Designing a minibinder against a DUF302 domain-containing protein

The target is a DUF302 domain-containing protein from the Bacteroidota/Chlorobiota group.

Target sequence: MKYYINKIVNTDIETATNKITAELQKEGFGIVTQFDVHKALKEKMDLDFRPYRILGACNPPFALKSINAEDKIGTFLPCNVMLQEENGKTEIAIINPVAMMQSVENEEMKAIANEIALKLNSALSKV

Starting binder sequence: GPPPLTEDEFRIEFDDDHERYKESGLVKESEKDRLLDEMLDIYRKNGKKVTLDELYDEFYKVVAQ

Modelled complex:
């Protein structure tokens, strides 16, 4: 079991971001955060780095269910999506909630994480 | 819209989608042959007129049962 699922698409990072955002929205996930690591590295360290983006995706009904089931689960939220552009392609990787539950002794939370993972797999398959 | 998959294309795309679900811990390798048989039954019952996105939707439903 991997801590992520991933797919490589033959587009730039902006096109890939738009596509994964649209597919996540179909599953009820909204993008609530964006962090461009390469821009921060350029600004803070004067380093040239490949386009590298972290999105935070939130499905509010699942977030509420998760917090009600396991009150400290917010340390795992939102669901992180990573995009990186390399060799003329973009890789999209999404956190695997099932792997994150290995440290959580809570069967209700594990069941919720399985439901979230199903939706994330569905969204990623369609990019 | 997008064209229906051939059976060969369907098998290839099933393998790819099953691998992602397996890597995430949602299905097991030991279930693959049973899941493929179920998916091929769906494909054939739909007159072999299943698009790639429809394969993804049906596999999601099969796993979520």
């Amino acid at each position: 079991m991997k801590y992520y699922i991933n797919k490589i698409v033959n587009t730039d990072i902006e096109t890939a971001t738009n596509k994964i955002t649209a597919e996540l929205q179909k599953e009820g996930f909204g993008i609530v955060t964006q962090f461009d690591v390469h821009k921060a590295l350029k600004e803070k360290m004067d380093l040239d780095f490949r386009p590298y983006r972290i999105l935070g995706a939130c499905n509010p009904p699942f977030a509420l269910k998760s917090i009600n089931a396991e009150d400290k689960i917010g340390t795992f939220l939102p669901c992180n999506v990573m995009l990186q552009e390399e060799n003329g392609k973009t890789e999209i990787a999404i956190i695997n909630p099932v792997a994150m539950m290995q440290s959580v002794e809570n069967e209700e939370m594990k069941a919720i994480a399985n439901e979230i993972a199903l939706k994330l797999n569905s969204a990623l398959s369609k990019v | 819209g997008p064209p229906p998959l051939t059976e060969d294309e369907f098998r290839i795309e099933f393998d790819d989608d099953h691998e992602r679900y397996k890597e995430s811990g949602l299905v097991k390798e030991s279930e693959k042959d049973r899941l493929l048989d179920e998916m091929l039954d769906i494909y054939r019952k739909n007159g072999k007129k299943v698009t790639l996105d429809e394969l993804y939707d049906e596999f999601y439903k099969v796993v979520a049962q």

Nothing here is measured in an experiment: all structures and binding effects are computational predictions.

The first step makes the substitution Y21T in the starting design, our initial reference. The binder's Tyr21, in helix 1, rests against the target's Leu118 and Asn121. The result is a large predicted loss, and the variant cannot be placed on the target with confidence. Threonine keeps a hydroxyl but is short and branched, so it probably cannot cover the surface that the ring does.

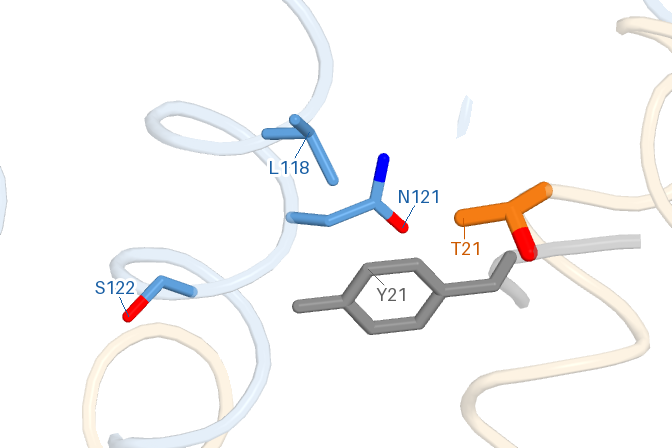
Y21T overlaid on the reference pose near Leu118, Asn121 and Ser122, with the old side chain in gray, the new one in orange and target residues in blue. Only one of the repeated predictions is pictured each time, with dashes for its possible hydrogen bonds; the discussion ignores those that don't recur across predictions.

Step 2 combines R20Y and K48G. The binder's Arg20, in helix 1, hydrogen bonds to the target's Ser125 and lies near the like charge of its Lys7, while Lys48 is a binder loop residue with no steady target contact. This variant ranks far worse, and its pose is uncertain. A rigid ring may fit poorly at position 20, or glycine may loosen the loop; the two effects cannot be separated.

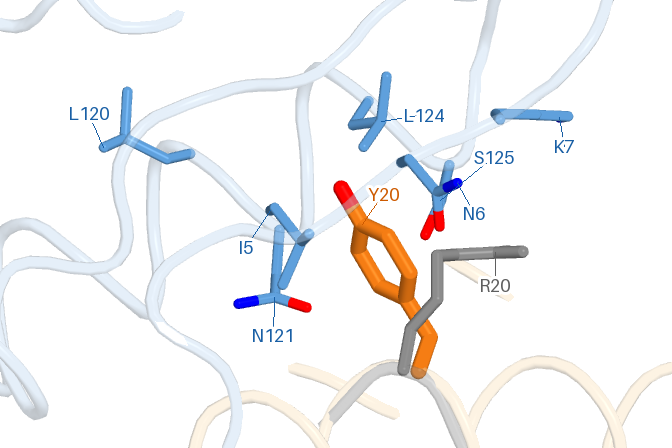
R20Y overlaid on the reference pose, with target residues including Ile5, Lys7, Leu124 and Ser125.

Step 3 tries E23D. Glu23, in the binder's helix 1, meets the target's Lys2 through packing, a salt bridge and a hydrogen bond between their backbones. The substitution gives a predicted gain and becomes the reference. Asp23 keeps these interactions and adds a backbone hydrogen bond to the target's Asn96. Elsewhere in the binder, Arg20 now packs on Leu124, Tyr56 hydrogen bonds to the backbone of Ser125, and Ala64 meets Leu118 as Tyr21 leaves it. The shorter acid seems to let the binder settle a little differently while preserving the charge pair.

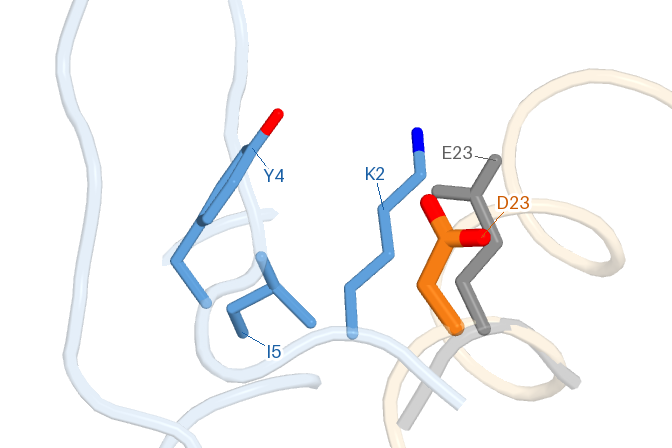
E23D beside the target's Lys2, Tyr4 and Ile5.

Step 4 brings R20K, Y21H, S24D and L26T together. The binder's Arg20 touches Leu124 and Ser125, Tyr21 lies on Asn121, and Ser24 hydrogen bonds to Asn121 and, through the backbone, to Asn96. Leu26, in the loop after helix 1, packs against the target's Asn114, Ala117 and Leu118. The variant is far inferior by the score, with no reliable placement. Shrinking the ring and the leucine while adding a charge at position 24 may disturb too much of one patch, though no single substitution can be blamed.

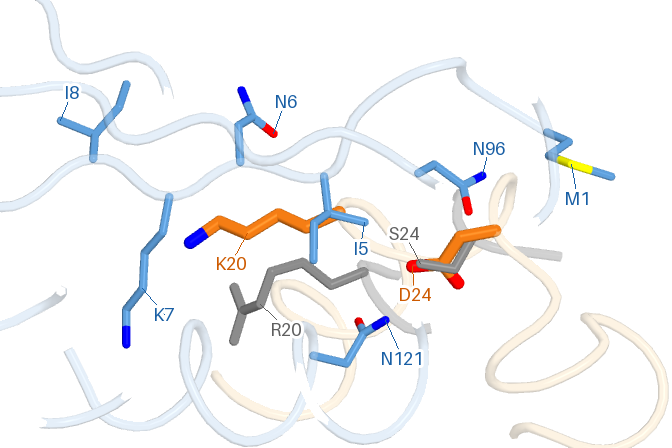
R20K and S24D overlaid on the reference pose, with target residues including Ile5, Lys7, Asn96 and Asn121.

In step 5 the substitutions are D17E, H18F, R20M and Y56F. In the binder's helix 1, Asp17 and Arg20 both hydrogen bond to Ser125, Arg20 also packs on Leu124 near Lys7, and His18 has no stable target contact. Tyr56, in helix 3, covers Ser125 and Lys126 and bonds to the Ser125 backbone. The combination ranks better, and the new reference carries all four.

Glu17 keeps the bond to Ser125, and Phe18 remains out of contact. Met20 packs against the target's Ile5, Asn121, Leu124 and Ser125. Phe56 retains its packing without the hydrogen bond, and Ala64 leaves Leu118. A flexible, nonpolar methionine plausibly suits Ile5 and Leu124 and removes repulsion from Lys7, but the credit belongs to the group.

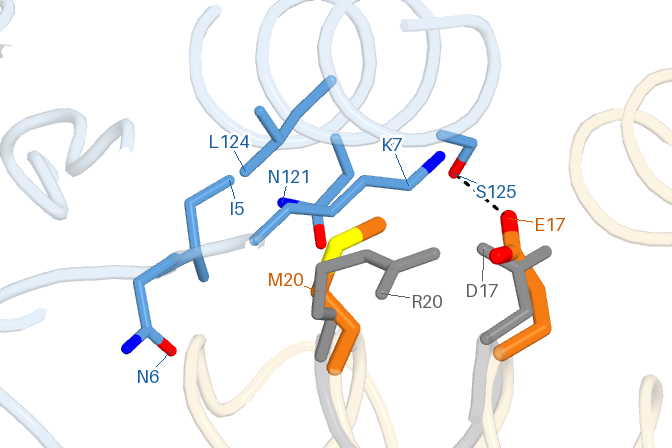
R20M and D17E, with target residues including Ile5, Lys7, Leu124 and Ser125.

Step 6 pairs L26T with Y60F. The binder's Leu26 sits on Asn114, Ala117 and Leu118, and its Tyr60, in helix 3, lies against Leu118 and Ser122. A large predicted loss follows, and no dependable pose emerges. Threonine offers less nonpolar surface than leucine, a possible cause, although the missing hydroxyl at position 60 could also matter.

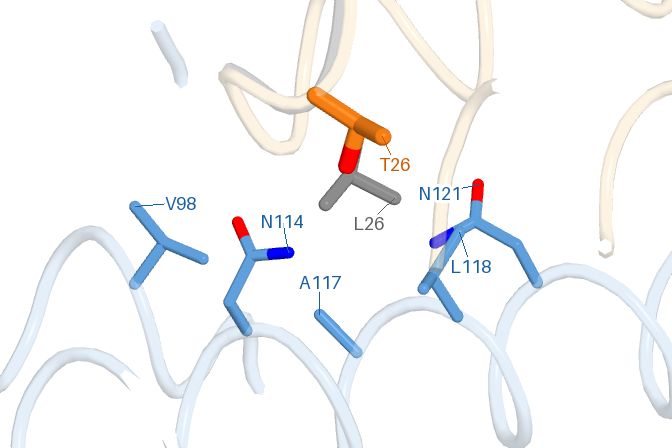
L26T overlaid on the reference pose, with target residues including Asn114, Ala117 and Leu118.

Step 7 makes G25V and F56S. The binder's loop residue Gly25 only grazes the target's Met1, while Phe56 packs on Ser125 and Lys126. The pair ranks far worse and leaves the binding position unresolved. Glycine just after a helix often takes a backbone shape that valine handles badly, and serine gives up the whole ring at position 56. Either could be responsible.

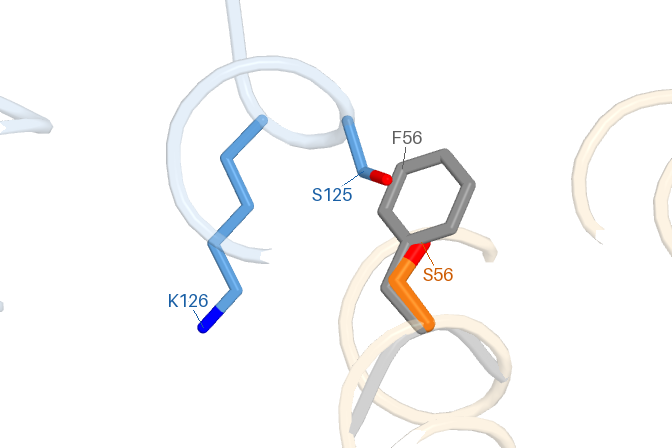
F56S overlaid on the reference pose beside the target's Ser125 and Lys126.

Step 8 applies P4L, D23E, V27P and F56Y. The binder's Pro4 and Val27 are loop residues without steady target contacts, Asp23 pairs with Lys2, and Phe56 rests on Ser125 and Lys126. By the score, the result is far inferior. The binder adopts a different pose, with Glu23 brushing the target's Lys110 and Tyr56 packing on Lys2; Leu4 and Pro27 make no steady contact. Glu23 and Tyr56 both fitted the original pose in the starting design, so suspicion falls on the loop changes, perhaps a proline constraining the backbone next to Leu26.

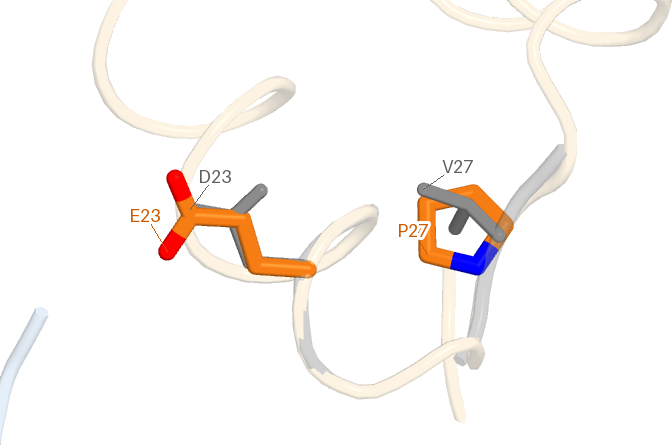
D23E and V27P, with the old binder overlaid on the new pose and no target residue close enough to draw.

Step 9 tests E17Q alone, at the binder glutamate that hydrogen bonds to Ser125. It ranks worse. Gln17 still makes that bond, so the contacts do not explain the drop. The negative charge may matter, either as a stronger hydrogen bond acceptor or through longer-range attraction to the target's lysines.

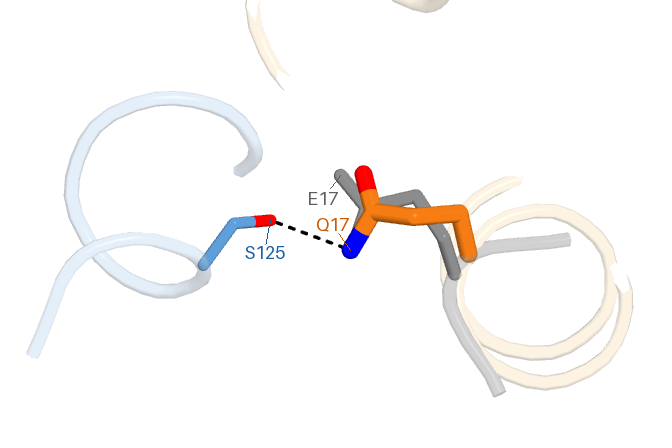
E17Q beside the target's Ser125.

Step 10 is Y21R, replacing the binder ring that lies on Asn121. The predicted loss is large, and the variant finds no convincing pose. Arginine has the length that threonine lacks, so reach alone appears insufficient; a flexible, charged chain may be a poor stand-in for a flat ring.

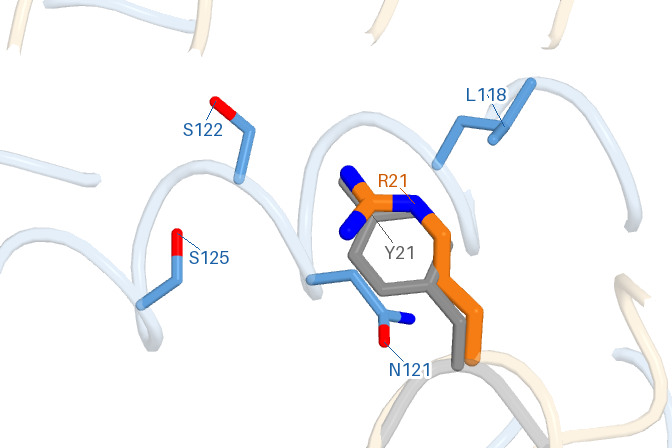
Y21R near the target's Leu118, Asn121, Ser122 and Ser125.

Step 11 joins E17A and S24Q. The binder's Glu17 hydrogen bonds to Ser125, and its Ser24 to Asn96 and Asn121. The design ranks far worse, with its placement in doubt. Alanine removes both the charge and the side-chain bonding at position 17, and glutamine may be too long for the space serine occupies. Their shares are unknown.

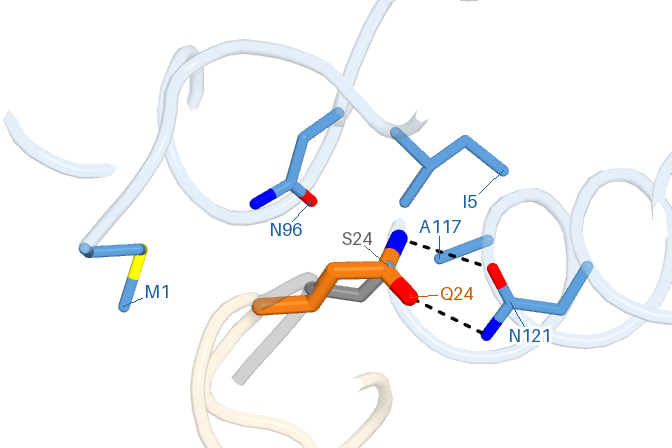
S24Q, with target residues including Met1, Asn96, Ala117 and Asn121.

Step 12 introduces E17K, M20W, Y21F and V63M. The binder's Glu17 bonds to Ser125, Met20 fills the area around Ile5 and Leu124, Tyr21 contacts Asn121, and Val63, in helix 3, touches Leu118. This set is far inferior by the score and yields no trustworthy pose. The charge reversal and the bulky tryptophan are both plausible causes, so we cannot tell whether phenylalanine alone would serve at position 21.

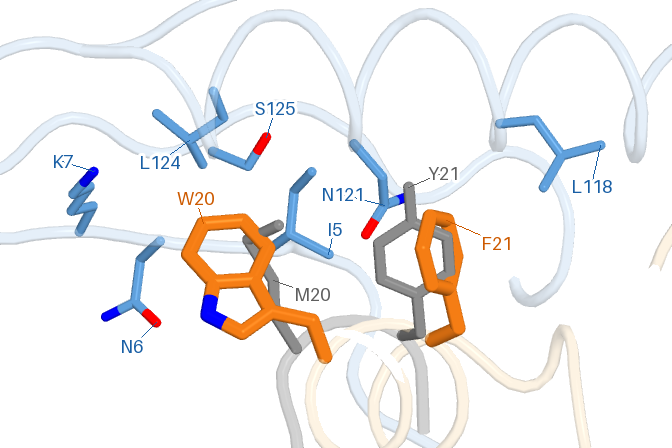
M20W and Y21F, with target residues including Ile5, Leu118, Asn121 and Leu124.

Step 13 makes Y21M, again at the binder tyrosine that packs on Asn121. The outcome is a large predicted loss. Met21 hardly reaches Asn121, although the binder's Leu26 and Tyr60 now pack on that residue and Tyr60 hydrogen bonds to its backbone. These added contacts do not make up the difference. Together with the threonine and arginine variants, this suggests that the position needs tyrosine's shape, and possibly its hydroxyl, beyond simple hydrophobicity.

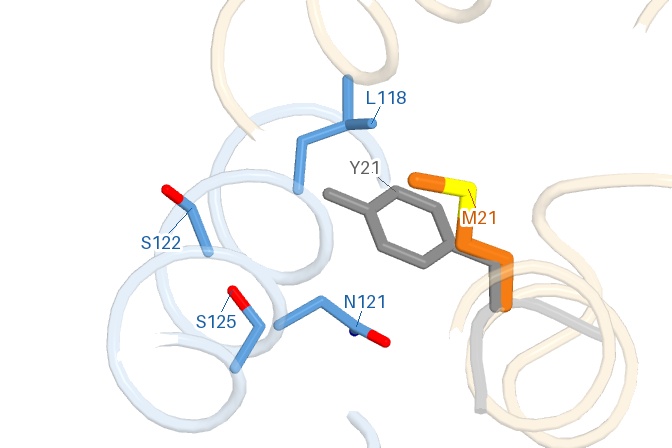
Y21M near the target's Leu118, Asn121, Ser122 and Ser125.

Step 14 tries L26E, where the binder's leucine packs on Asn114, Ala117 and Leu118. It ranks far worse, and the complex cannot be modelled confidently. A carboxylate pressed against alanine and leucine would give up water without gaining a charged partner. A need for nonpolar packing here would also fit both variants containing Thr26.

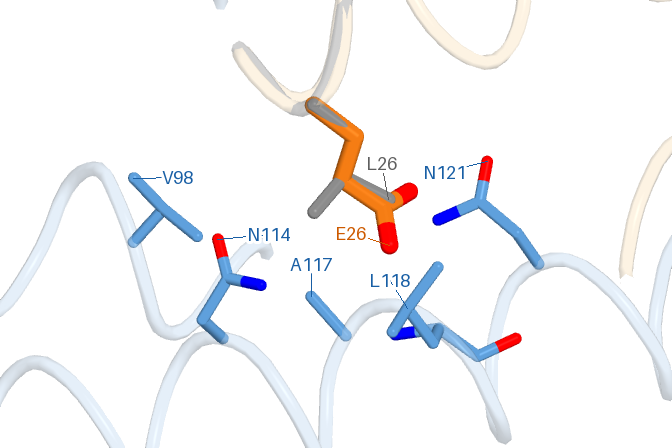
L26E overlaid on the reference pose, with target residues including Val98, Ala117 and Leu118.

Step 15 combines D23E and Y60G. The binder's Asp23 pairs with Lys2, and Tyr60 covers Leu118 and Ser122. This is a predicted loss. Glu23 keeps the Lys2 interactions, but Gly60 only skims Leu118, Met20 loses Leu124, and Ser24 loses its bond to Asn121. Undoing the step 3 substitution probably contributes, and glycine both removes packing and tends to destabilize a helix.

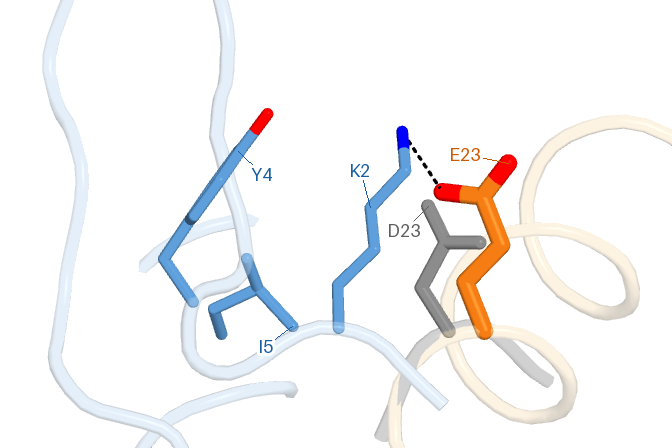
D23E beside the target's Lys2, Tyr4 and Ile5.

Step 16 makes D33K in the binder's helix 2 and L52A in helix 3, neither at a residue in steady contact with the target. The ranking is about the same, and the reference stays. Both new residues remain out of contact, which probably explains the tolerance, though Phe56 no longer packs on Lys126.

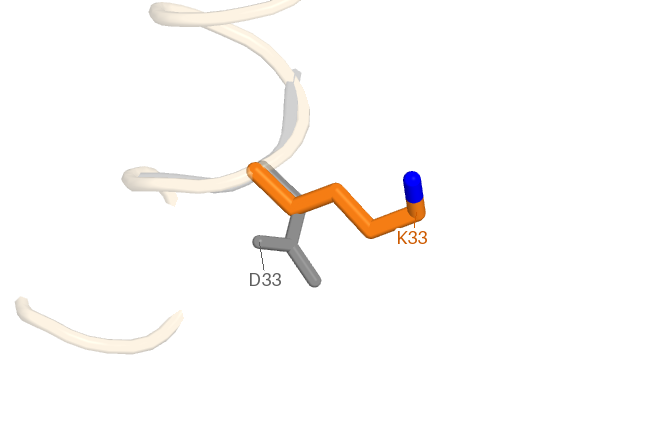
D33K, with no target residue close enough to draw.

Step 17 pairs L52A with Y60R. The binder's Leu52 has no lasting target contact, while Tyr60 lies on Leu118 and Ser122. The variant is superior by the score and becomes the reference, with both substitutions kept. Arg60 forms a salt bridge with the target's Glu27 and both packs on and hydrogen bonds to Ser122, despite the nearby positive charge of Lys119. The binder's Asp53 gains packing on Lys126, while Met20 loses Ser125 and Val63 loses Leu118. Ala52 makes no steady contact and was part of a neutral pair in step 16, so arginine reaching Glu27 is the likelier explanation, though it is not tested alone.

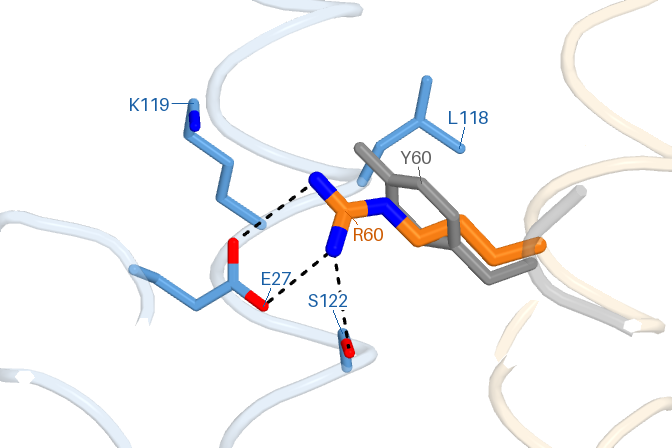
Y60R among the target's Glu27, Leu118, Lys119 and Ser122.

Step 18 is K45R, at a helix 2 residue of the binder with no steady target contact. The predicted effect is essentially neutral, and the substitution is not kept. Arg45 also stays off the target, as might be expected for a conservative swap outside the interface.

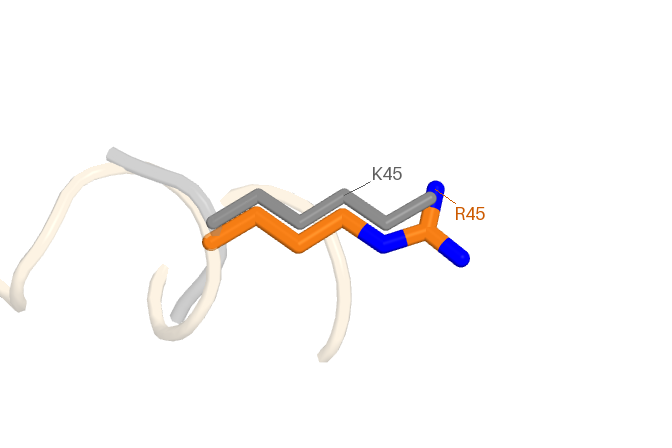
K45R, with no target residue close enough to draw.

The best design overall is the one from step 17, carrying D17E, H18F, R20M, E23D, L52A, Y56F and Y60R. It ranks far better than the start, and its interface is predicted with confidence.

Final binder sequence: GPPPLTEDEFRIEFDDEFEMYKDSGLVKESEKDRLLDEMLDIYRKNGKKVTADELFDEFRKVVAQ

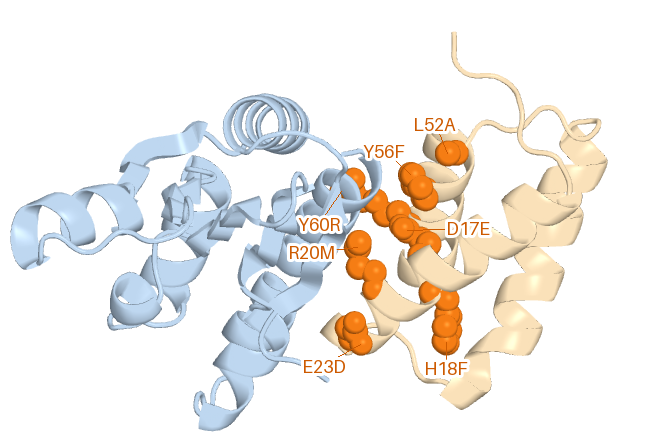
The final complex, with the target in pale blue, the binder in pale orange and side chains that differ from the start as orange spheres.

The predictions favor a binder that covers the target's helical face from Asn114 to Lys126 and pairs charges around its edges. The best evidence, from single substitutions, supports tyrosine at binder position 21 against Asn121, a nonpolar leucine at 26 against Ala117 and Leu118, an acid at 17 bonding to Ser125, and the shorter acid, aspartate, at 23 beside Lys2. Evidence from combinations points to a flexible nonpolar residue at 20 for Ile5 and Leu124, a small hydrogen-bonding serine at 24 for Asn96 and Asn121, an aromatic ring at 56 over Ser125, and arginine at 60 for Glu27 and Ser122. The binder's Asp57, never varied, supplies a salt bridge to Lys126.

The predictions disfavor replacing Tyr21 with a small, charged or flexible side chain, putting an acid at 26, and removing the charge at 17. With less certainty, they also argue against rings at 20, larger residues at 24, tiny ones at 56 or 60, and valine at 25 or proline at 27 in the loop that presents Leu26.